# Side-chain choices in a minibinder for tRNA dimethylallyltransferase

The starting design was a 63-residue minibinder with four helices, modelled against the tRNA-modifying enzyme tRNA dimethylallyltransferase. Every structure and every effect on binding described here was predicted by computer, not measured.

Target sequence: MDETRVILIAGPTASGKSGLALRLAEELGGMVINADAMQVYSELRVLTARPDAEAEARVPHALYGTVAAADAYSAGRYVSDVTDALEQARQCGLRPIIVGGTGLYFKALTDGLSPIPPIDDDVRAHWRAEAAEHGARHLHGVLSGRDPEMAMRLAPGDTQRIVRALEVLESTGRSLAEWQRLPGEPLLPETETVRLLVAPEREELVRRIDRRFDGMVGEGALEEVQQLDALGLDPALPLMGALGVRPFRRHLAGEIGLETAIEASKIETRQYAKRQVTWSRRNMSSWNRLSAQQMECSVGQIMHFVQNAD

Starting binder sequence: MSLREFVEIYLTDSQVDDFFQYMKALHGDEPTEIEILTFAKDFLFIKGNAYLTLKDVRDALNS

The predicted pose of the binder on its target:
Amino acid sequence: MDETRVILIAGPTASGKSGLALRLAEELGGMVINADAMQVYSELRVLTARPDAEAEARVPHALYGTVAAADAYSAGRYVSDVTDALEQARQCGLRPIIVGGTGLYFKALTDGLSPIPPIDDDVRAHWRAEAAEHGARHLHGVLSGRDPEMAMRLAPGDTQRIVRALEVLESTGRSLAEWQRLPGEPLLPETETVRLLVAPEREELVRRIDRRFDGMVGEGALEEVQQLDALGLDPALPLMGALGVRPFRRHLAGEIGLETAIEASKIETRQYAKRQVTWSRRNMSSWNRLSAQQMECSVGQIMHFVQNAD
Amino acid sequence: MSLREFVEIYLTDSQVDDFFQYMKALHGDEPTEIEILTFAKDFLFIKGNAYLTLKDVRDALNS
């Protein structure tokens, strides 16, 4: 039973979760699958702590460095890509091990997506044109005749929500209100997973963060940011918000010194890690928490421990 | 339009409350523009079935 379950490993940045994933994959015959929204991008290997060639030579890895920074990755693409990676692992006889720090990605996998299907472009264009020609009050009247429940919820002047309700109704034949009552269906329900949360002590986590960032600087993180900056990308693209990118870009622009950029980056990283811990306490309370000491246990001991937890 | 008005297009009242609680838990009290756009796009897709680009979200919030 446990041999068929997907292993999920969550934890804050610098927590050692990637090392645990690699050990589990080696011992169990697994494939490591990314759950970090920044590690999907090809442009920042060092600064985002993507697995290196040595790690990739030891076990198969998926969803690392496969997306260009100009392409805004999404939770929707993530769920689709994980679906494909899970099938690949099954075909190769490998146990999937999904590891990362992006809580919303885990939530998309474990809680399920909204079941509302995509709305046809023609339907969307139609109702937006109707709103422009006849106005919100007219469309509220149309909605009242077709979907009284939604019409009762919405003010007659609320153009955007009226149009949304009509789009969903016409495209699907079902009220938005009915859709909103349906639960999503998770890709990875609890019965099909082993869920591990890496939870080192705060003081140790801070030390690990600072040491790892210094290592990244020594391995060329500033040069990676220089190359990224030269692409002239939209500042609102997700990779442009990766930890360290803004401070290093300010340094490259001559606004601050390198030591200031490094310290600002460490501060950002510590704050992000604290929020990841808070997120996991709130959203992953049922996960099997592993202390730093427990992470030093053998794979067999770790797997036995989680089989006996409630 | 405001972020609250925008997410209300796609979400139930309880999901709107979750949106702001999760955003605060992930990004704190003063999220950056990148954090807002990315979180809204992803949360609205997951919970509200909104197939939005980052540009769609930015345009809505700037309108």

The binder's third helix ran along target residues Ala72 to Gly76 and reached a nonpolar patch formed by the target's Leu104, Ala108 and Leu113. The loop after that helix lay beside target Ile116 to Pro118. Helix 1 rested against target Gln160 and Arg164, helix 2 faced a target helix bearing Arg275, Trp279 and Arg282, and helix 4 met the target loop around Asp234 to Pro238.

Each mutant was compared with the template, meaning the best design up to that point. All mutations were in the binder, and any residue numbered above 63 belongs to the target.

(1) T12H was computed to be unfavorable. Thr12, in a binder loop, had packed against target Gln180, whereas histidine only grazed it. The flat imidazole ring may have fitted this spot less well than the compact threonine. Elsewhere, binder Gln21 gained a hydrogen bond to target Arg282, and binder Ile34 lost contact with target Gly241.

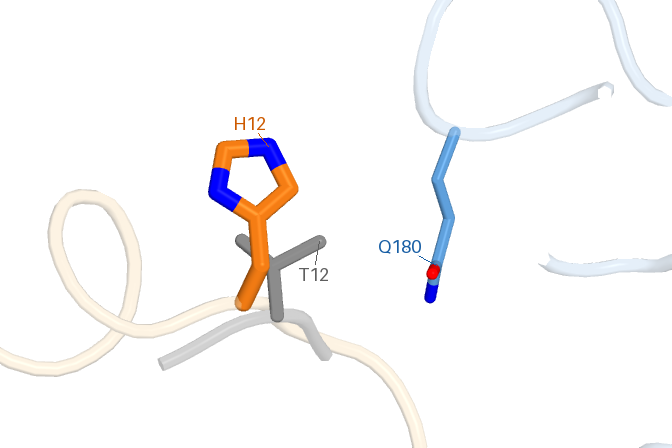
T12H beside target Gln180, with the old side chain in gray, the new one in orange and the target in blue. Only one of the repeated predictions is pictured each time, with dashes for its possible hydrogen bonds; a bond that most other predictions lack is treated as absent in the text.

(2) D42T was strongly disfavored by the calculation. Asp42 in helix 3 had sat against target Ser74 and Ala75 and hydrogen-bonded to the Ala75 backbone. A carboxylate is a good partner for a backbone NH, and threonine's shorter, branched side chain probably could not stand in. The mutant could not be placed reliably on the target.

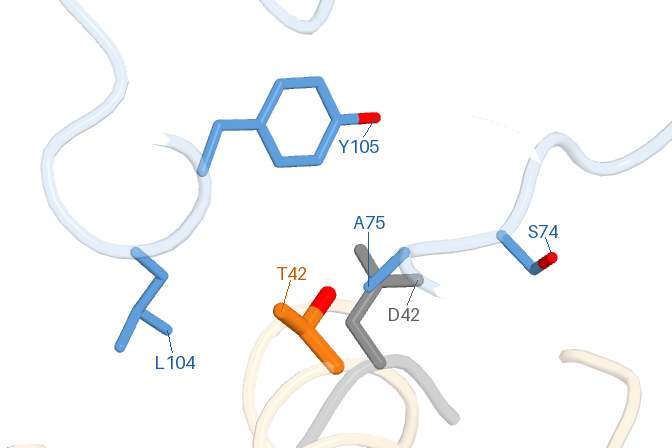
D42T with target Ser74, Ala75, Leu104 and Tyr105.

(3) A25Q and N49I together made a poorer predicted binder. In helix 2, Ala25 had hardly reached the target, while glutamine packed against Arg282 and hydrogen-bonded to Asn283. At loop position 49, isoleucine touched target Ser114 and Ile116 but gave up asparagine's hydrogen bonds to the Ile116 and Pro117 backbone, along with a main-chain bond to Arg164. Those losses may have outweighed the gains, though neither mutation was tested alone.

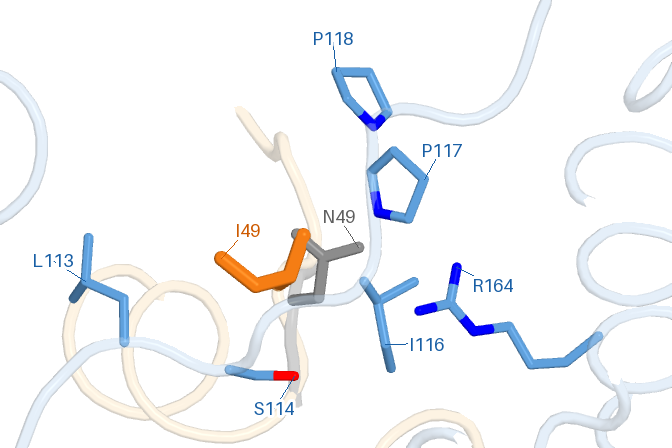
N49I among target Leu113, Ser114, Ile116, Pro117, Pro118 and Arg164.

(4) I46K was computed to be highly unfavorable. Ile46 in helix 3 had nestled among target Ala75, Leu104, Ala108 and Leu113, with its backbone hydrogen-bonded to that of Ser114. No dependable binding arrangement emerged for lysine, plausibly because burying a charge among nonpolar groups is costly.

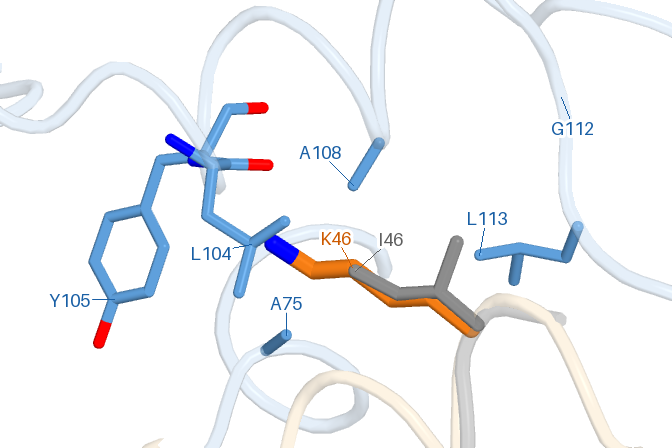
I46K, overlaid on the template's pose, with target Ala75, Leu104, Ala108 and Leu113.

(5) F45L gave a much poorer predicted binder. The Phe45 ring on helix 3 had covered target Ala75, Gly76 and Leu113, which leucine only brushed. New contacts appeared between binder Ala25 and target Trp279, and between binder Lys47 and target Asp111, without making up the difference. Since leucine is also hydrophobic, the ring's size and flat face probably mattered.

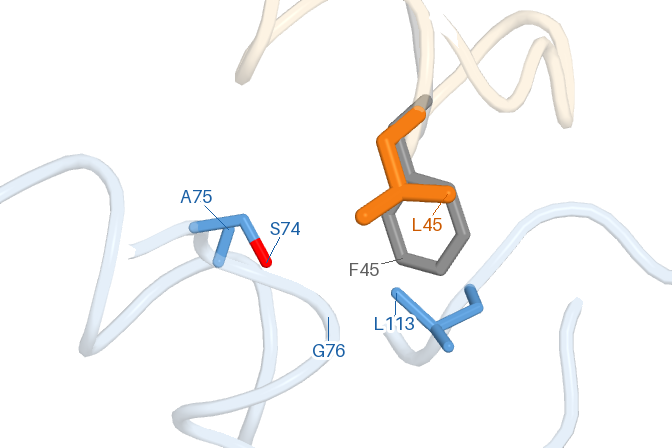
F45L next to target Ser74, Ala75, Gly76 and Leu113.

(6) The calculation heavily disfavored D42L. Leucine branches at the same carbon as aspartate, but its side chain cannot hydrogen-bond to the target's Ala75 backbone, and the mutant's position on the target was uncertain. Taken with D42T, this suggested that neither a small hydroxyl nor a similar shape could replace the carboxylate.

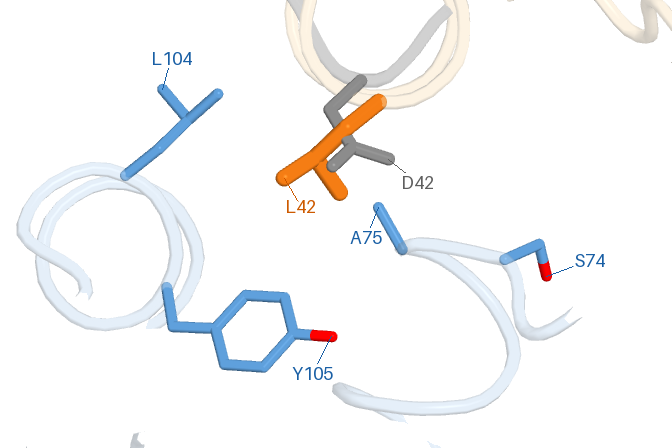
D42L alongside target Ser74, Ala75, Leu104 and Tyr105.

(7) Y10E was a far poorer predicted binder. Tyr10 in helix 1 had leaned against target Arg164. Glutamate might seem a natural partner for arginine, yet it yielded no trustworthy model of the complex. The broad aromatic surface apparently offered something that an opposite charge could not.

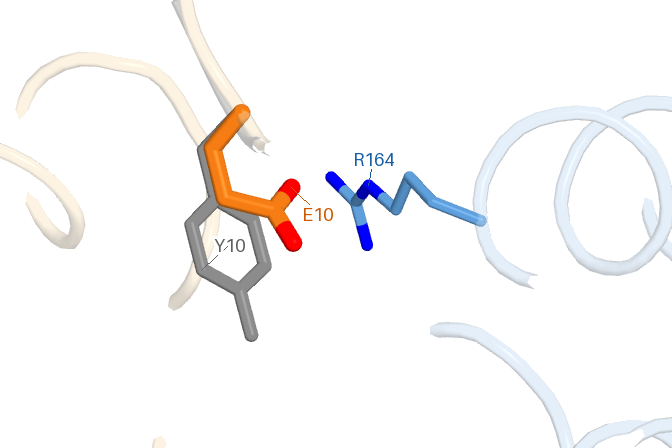
Y10E, superimposed on the template's pose, beside target Arg164.

(8) The pair A25K and F45S was computed to be very unfavorable. Serine removed the ring that had covered target Ala75, Gly76 and Leu113, while lysine added positive charge at a position near target Arg275 and Arg282. Either could have hurt. F45L made the missing ring a reasonable suspect, but the effects were not separated, and the mutant's contacts were too uncertain to read.

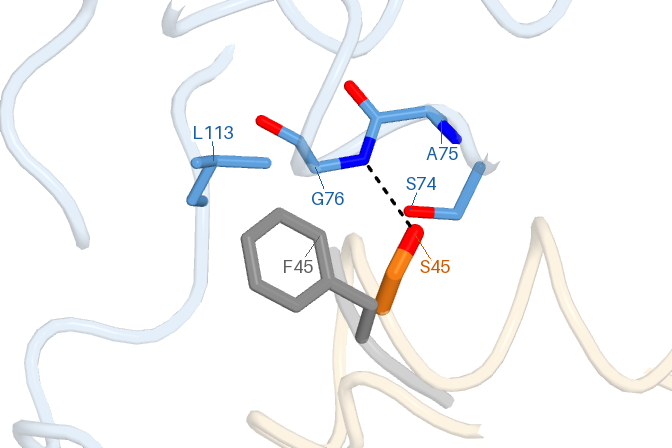
F45S with target Ser74, Ala75, Gly76 and Leu113.

(9) H27E was disfavored by the calculation. His27 in helix 2 had only skimmed target Arg275, and glutamate found no lasting partner. The neighboring binder residue, Leu26, lost both its backbone hydrogen bond to Arg275 and its packing against Trp279. The cost may therefore have been indirect, through a shift of the helix, even though binder Ala25 and Lys47 picked up contacts.

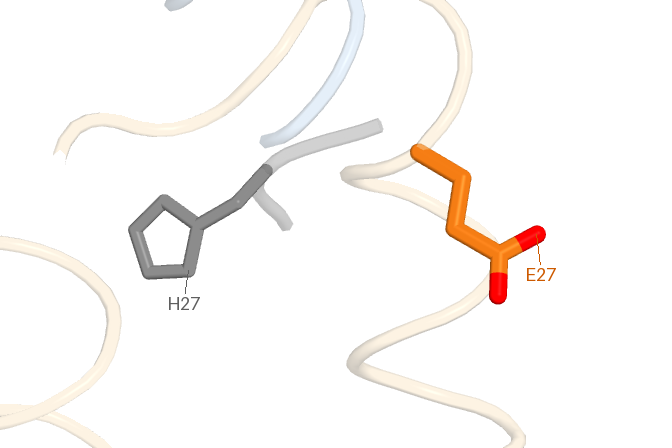
H27E, with the template laid onto the mutant's pose and no target residue near enough to draw.

(10) A25E was computed to be highly favorable. Where Ala25 had scarcely touched target Arg275 and Arg282, glutamate formed a salt bridge with Arg282 and a hydrogen bond to Asn283. It seemed to supply both the reach and the charge for this basic surface. Glutamine had reached the same two residues in mutant 3, but could not form an ion pair. The A25E mutant became the template.

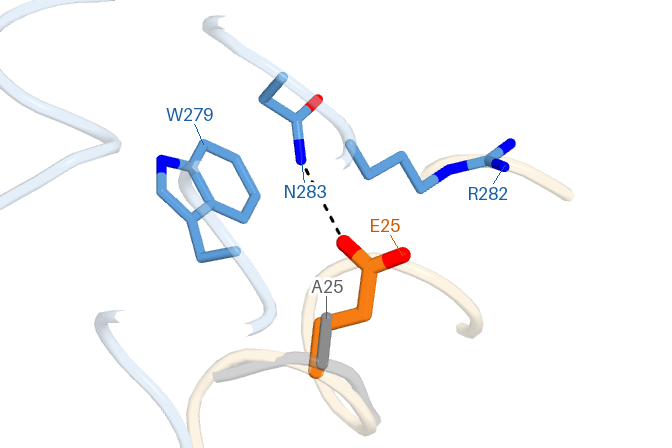
A25E facing target Trp279, Arg282 and Asn283.

(11) G28Y produced a much poorer predicted binder. Gly28, in the loop after helix 2, had made only glancing contact with target Arg275, so lost contacts did not explain the result, and the mutant had no reliable placement. The turn may have needed glycine's backbone freedom or lacked room for a ring.

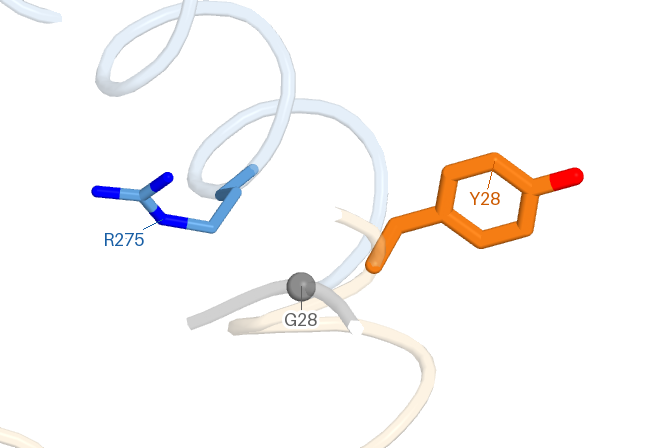
G28Y near target Arg275.

(12) The calculation favored Y22D. Tyr22 in helix 2 had packed against target Lys107 and Trp279. Aspartate gave up Lys107 but stayed against Trp279, hydrogen-bonded to it and formed another salt bridge to Arg282. Binder Glu25 traded its bond to Asn283 for packing against Trp279 and Arg282, and binder Glu8 met target Arg161. Polar pairing appeared to be worth more than bulk here, and Y22D joined A25E in the template.

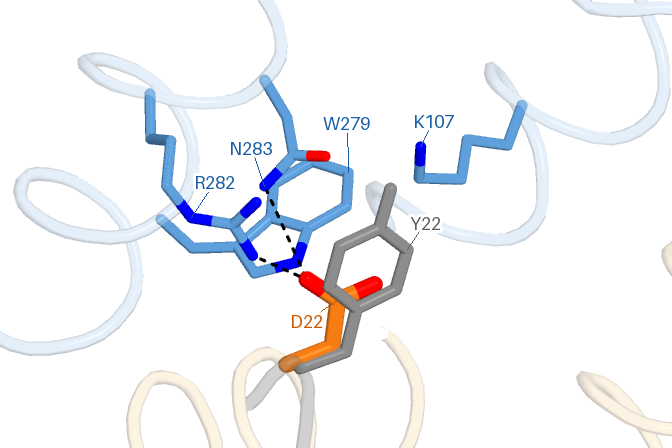
Y22D with target Lys107, Trp279, Arg282 and Asn283.

(13) Combining I46H with G48L was computed to be strongly unfavorable. His46 kept the backbone bond to target Ser114 but left the nonpolar patch for Lys107 and Asp111. At the end of helix 3, Leu48 lost the backbone hydrogen bond that glycine had made to target Arg164. Binder Asp22 also lost its bond to Trp279, and binder Lys47 its salt bridge to Asp111. Either mutation could have been responsible.

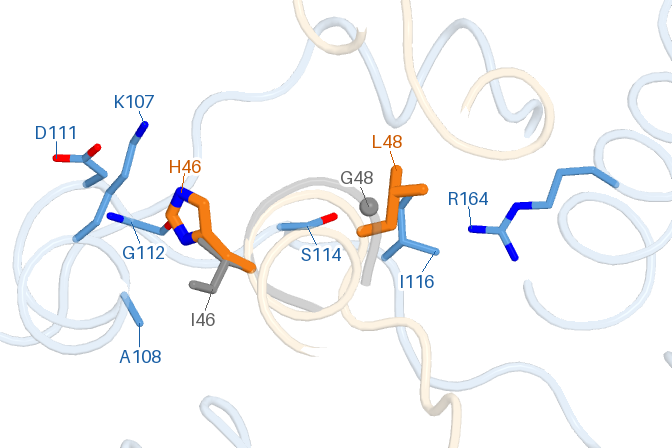
I46H and G48L amid target Lys107, Ala108, Asp111, Ser114, Ile116 and Arg164.

(14) Y10F with L54T left predicted binding about the same. Phenylalanine lay against target Arg164 as tyrosine had, suggesting that the hydroxyl was dispensable. In helix 4, Thr54 kept contact with target Pro238 and exchanged leucine's packing against Ala72 and Leu237 for a hydrogen bond to the Ala236 backbone. Offsetting effects could not be excluded, and neither mutation was kept.

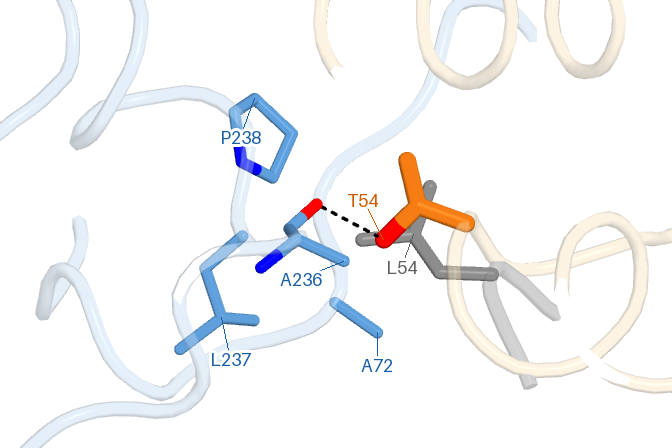
L54T beside target Ala72, Ala236, Leu237 and Pro238.

(15) I9V was computed to be roughly neutral. Valine, one carbon smaller, preserved the packing of this helix 1 position against target Gln160 and Arg164, although binder Glu8 lost its packing against Arg161. Isoleucine's extra carbon seemed to add little. The template stayed as it was.

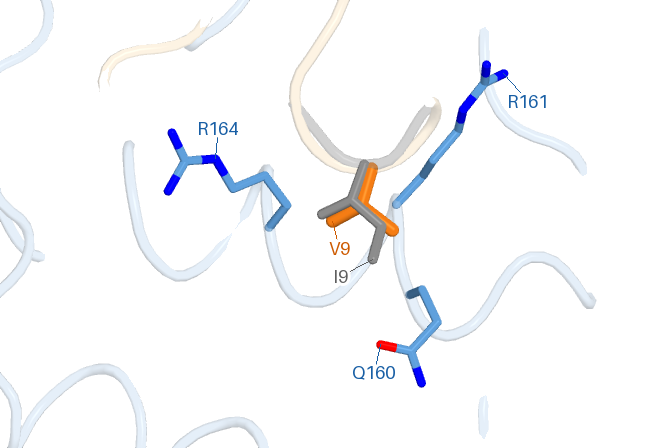
I9V with target Gln160, Arg161 and Arg164.

(16) K41R plus N49G made a better predicted binder. In the template, Lys41 of helix 3 had hydrogen-bonded to the backbone of target Tyr73. Arginine, with its forked set of donors, bonded to both Ala72 and Tyr73 and rested against Ser74. Gly49 gave up asparagine's contacts with target Ile116 but made backbone hydrogen bonds to Ser114 and Arg164, while binder Tyr51 bonded to the Ile116 backbone and met Pro117. Glycine may have let the loop resettle, but the gain could only be assigned to the pair. Both entered the template.

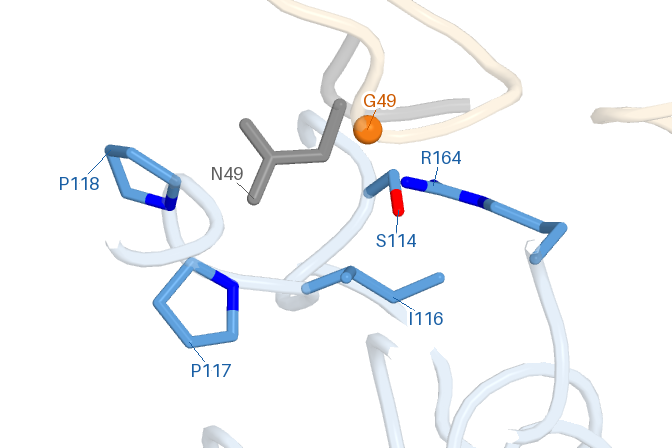
N49G along target Ser114, Ile116, Pro117, Pro118 and Arg164.

(17) R41Y was neither favored nor disfavored to any clear degree by the calculation. Tyrosine kept the hydrogen bond to the target's Tyr73 backbone and the contact with Ser74, but not the bond to Ala72. Binder Lys47 also lost its salt bridge to target Asp111. A positive charge at position 41 thus appeared unnecessary, though the template retained arginine.

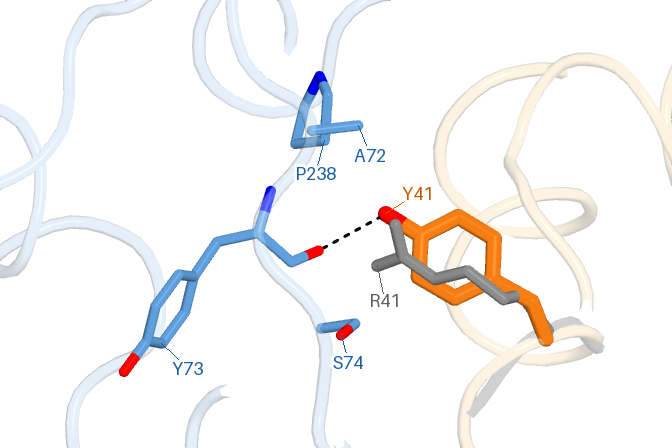
R41Y next to target Ala72, Tyr73, Ser74 and Pro238.

The best design overall was mutant 16, which carried Y22D, A25E, K41R and N49G. It was a far better predicted binder than the starting design, and its interface was modelled with confidence.

Final binder sequence: MSLREFVEIYLTDSQVDDFFQDMKELHGDEPTEIEILTFARDFLFIKGGAYLTLKDVRDALNS

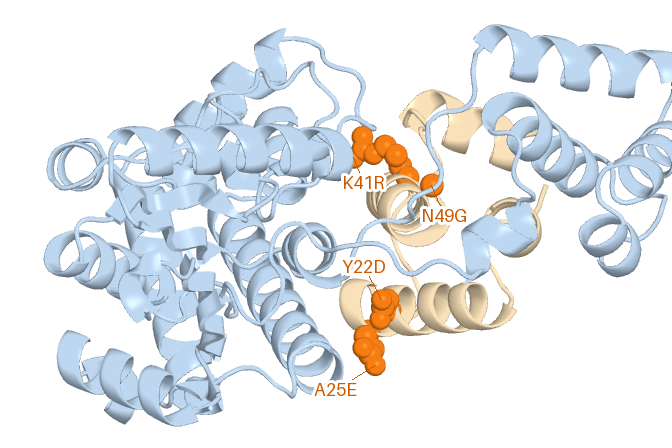
The whole final complex, with the target in pale blue, the binder in pale orange and Y22D, A25E, K41R and N49G as orange spheres.

For this target, the predictions favored an interface built around binder helix 3. It had an aspartate at 42 to bond to the target's Ala75 backbone, an aromatic ring at 45 over Ala75, Gly76 and Leu113, and a branched hydrophobic side chain at 46 against Leu104, Ala108 and Leu113. On helix 2, they favored acidic side chains at 22 and 25, both paired with target Arg282 beside Trp279. On helix 1, they favored an aromatic residue at 10 against target Arg164.

Other binder positions looked more forgiving in the calculations. Position 9 accepted isoleucine or valine, and 54 accepted threonine alongside Y10F. Arginine at 41 and glycine at 49 were favored as a pair, with tyrosine serving about as well at 41.

The predictions argued against replacing the carboxylate at 42, shrinking the ring at 45, putting a charge at 46 or adding bulk at Gly28, and less directly against bulk at Gly48. Nor did they reward an acid simply for lying near a target arginine, since glutamate was disfavored at both 10 and 27. Added negative charge was favored only where the model showed it forming a salt bridge.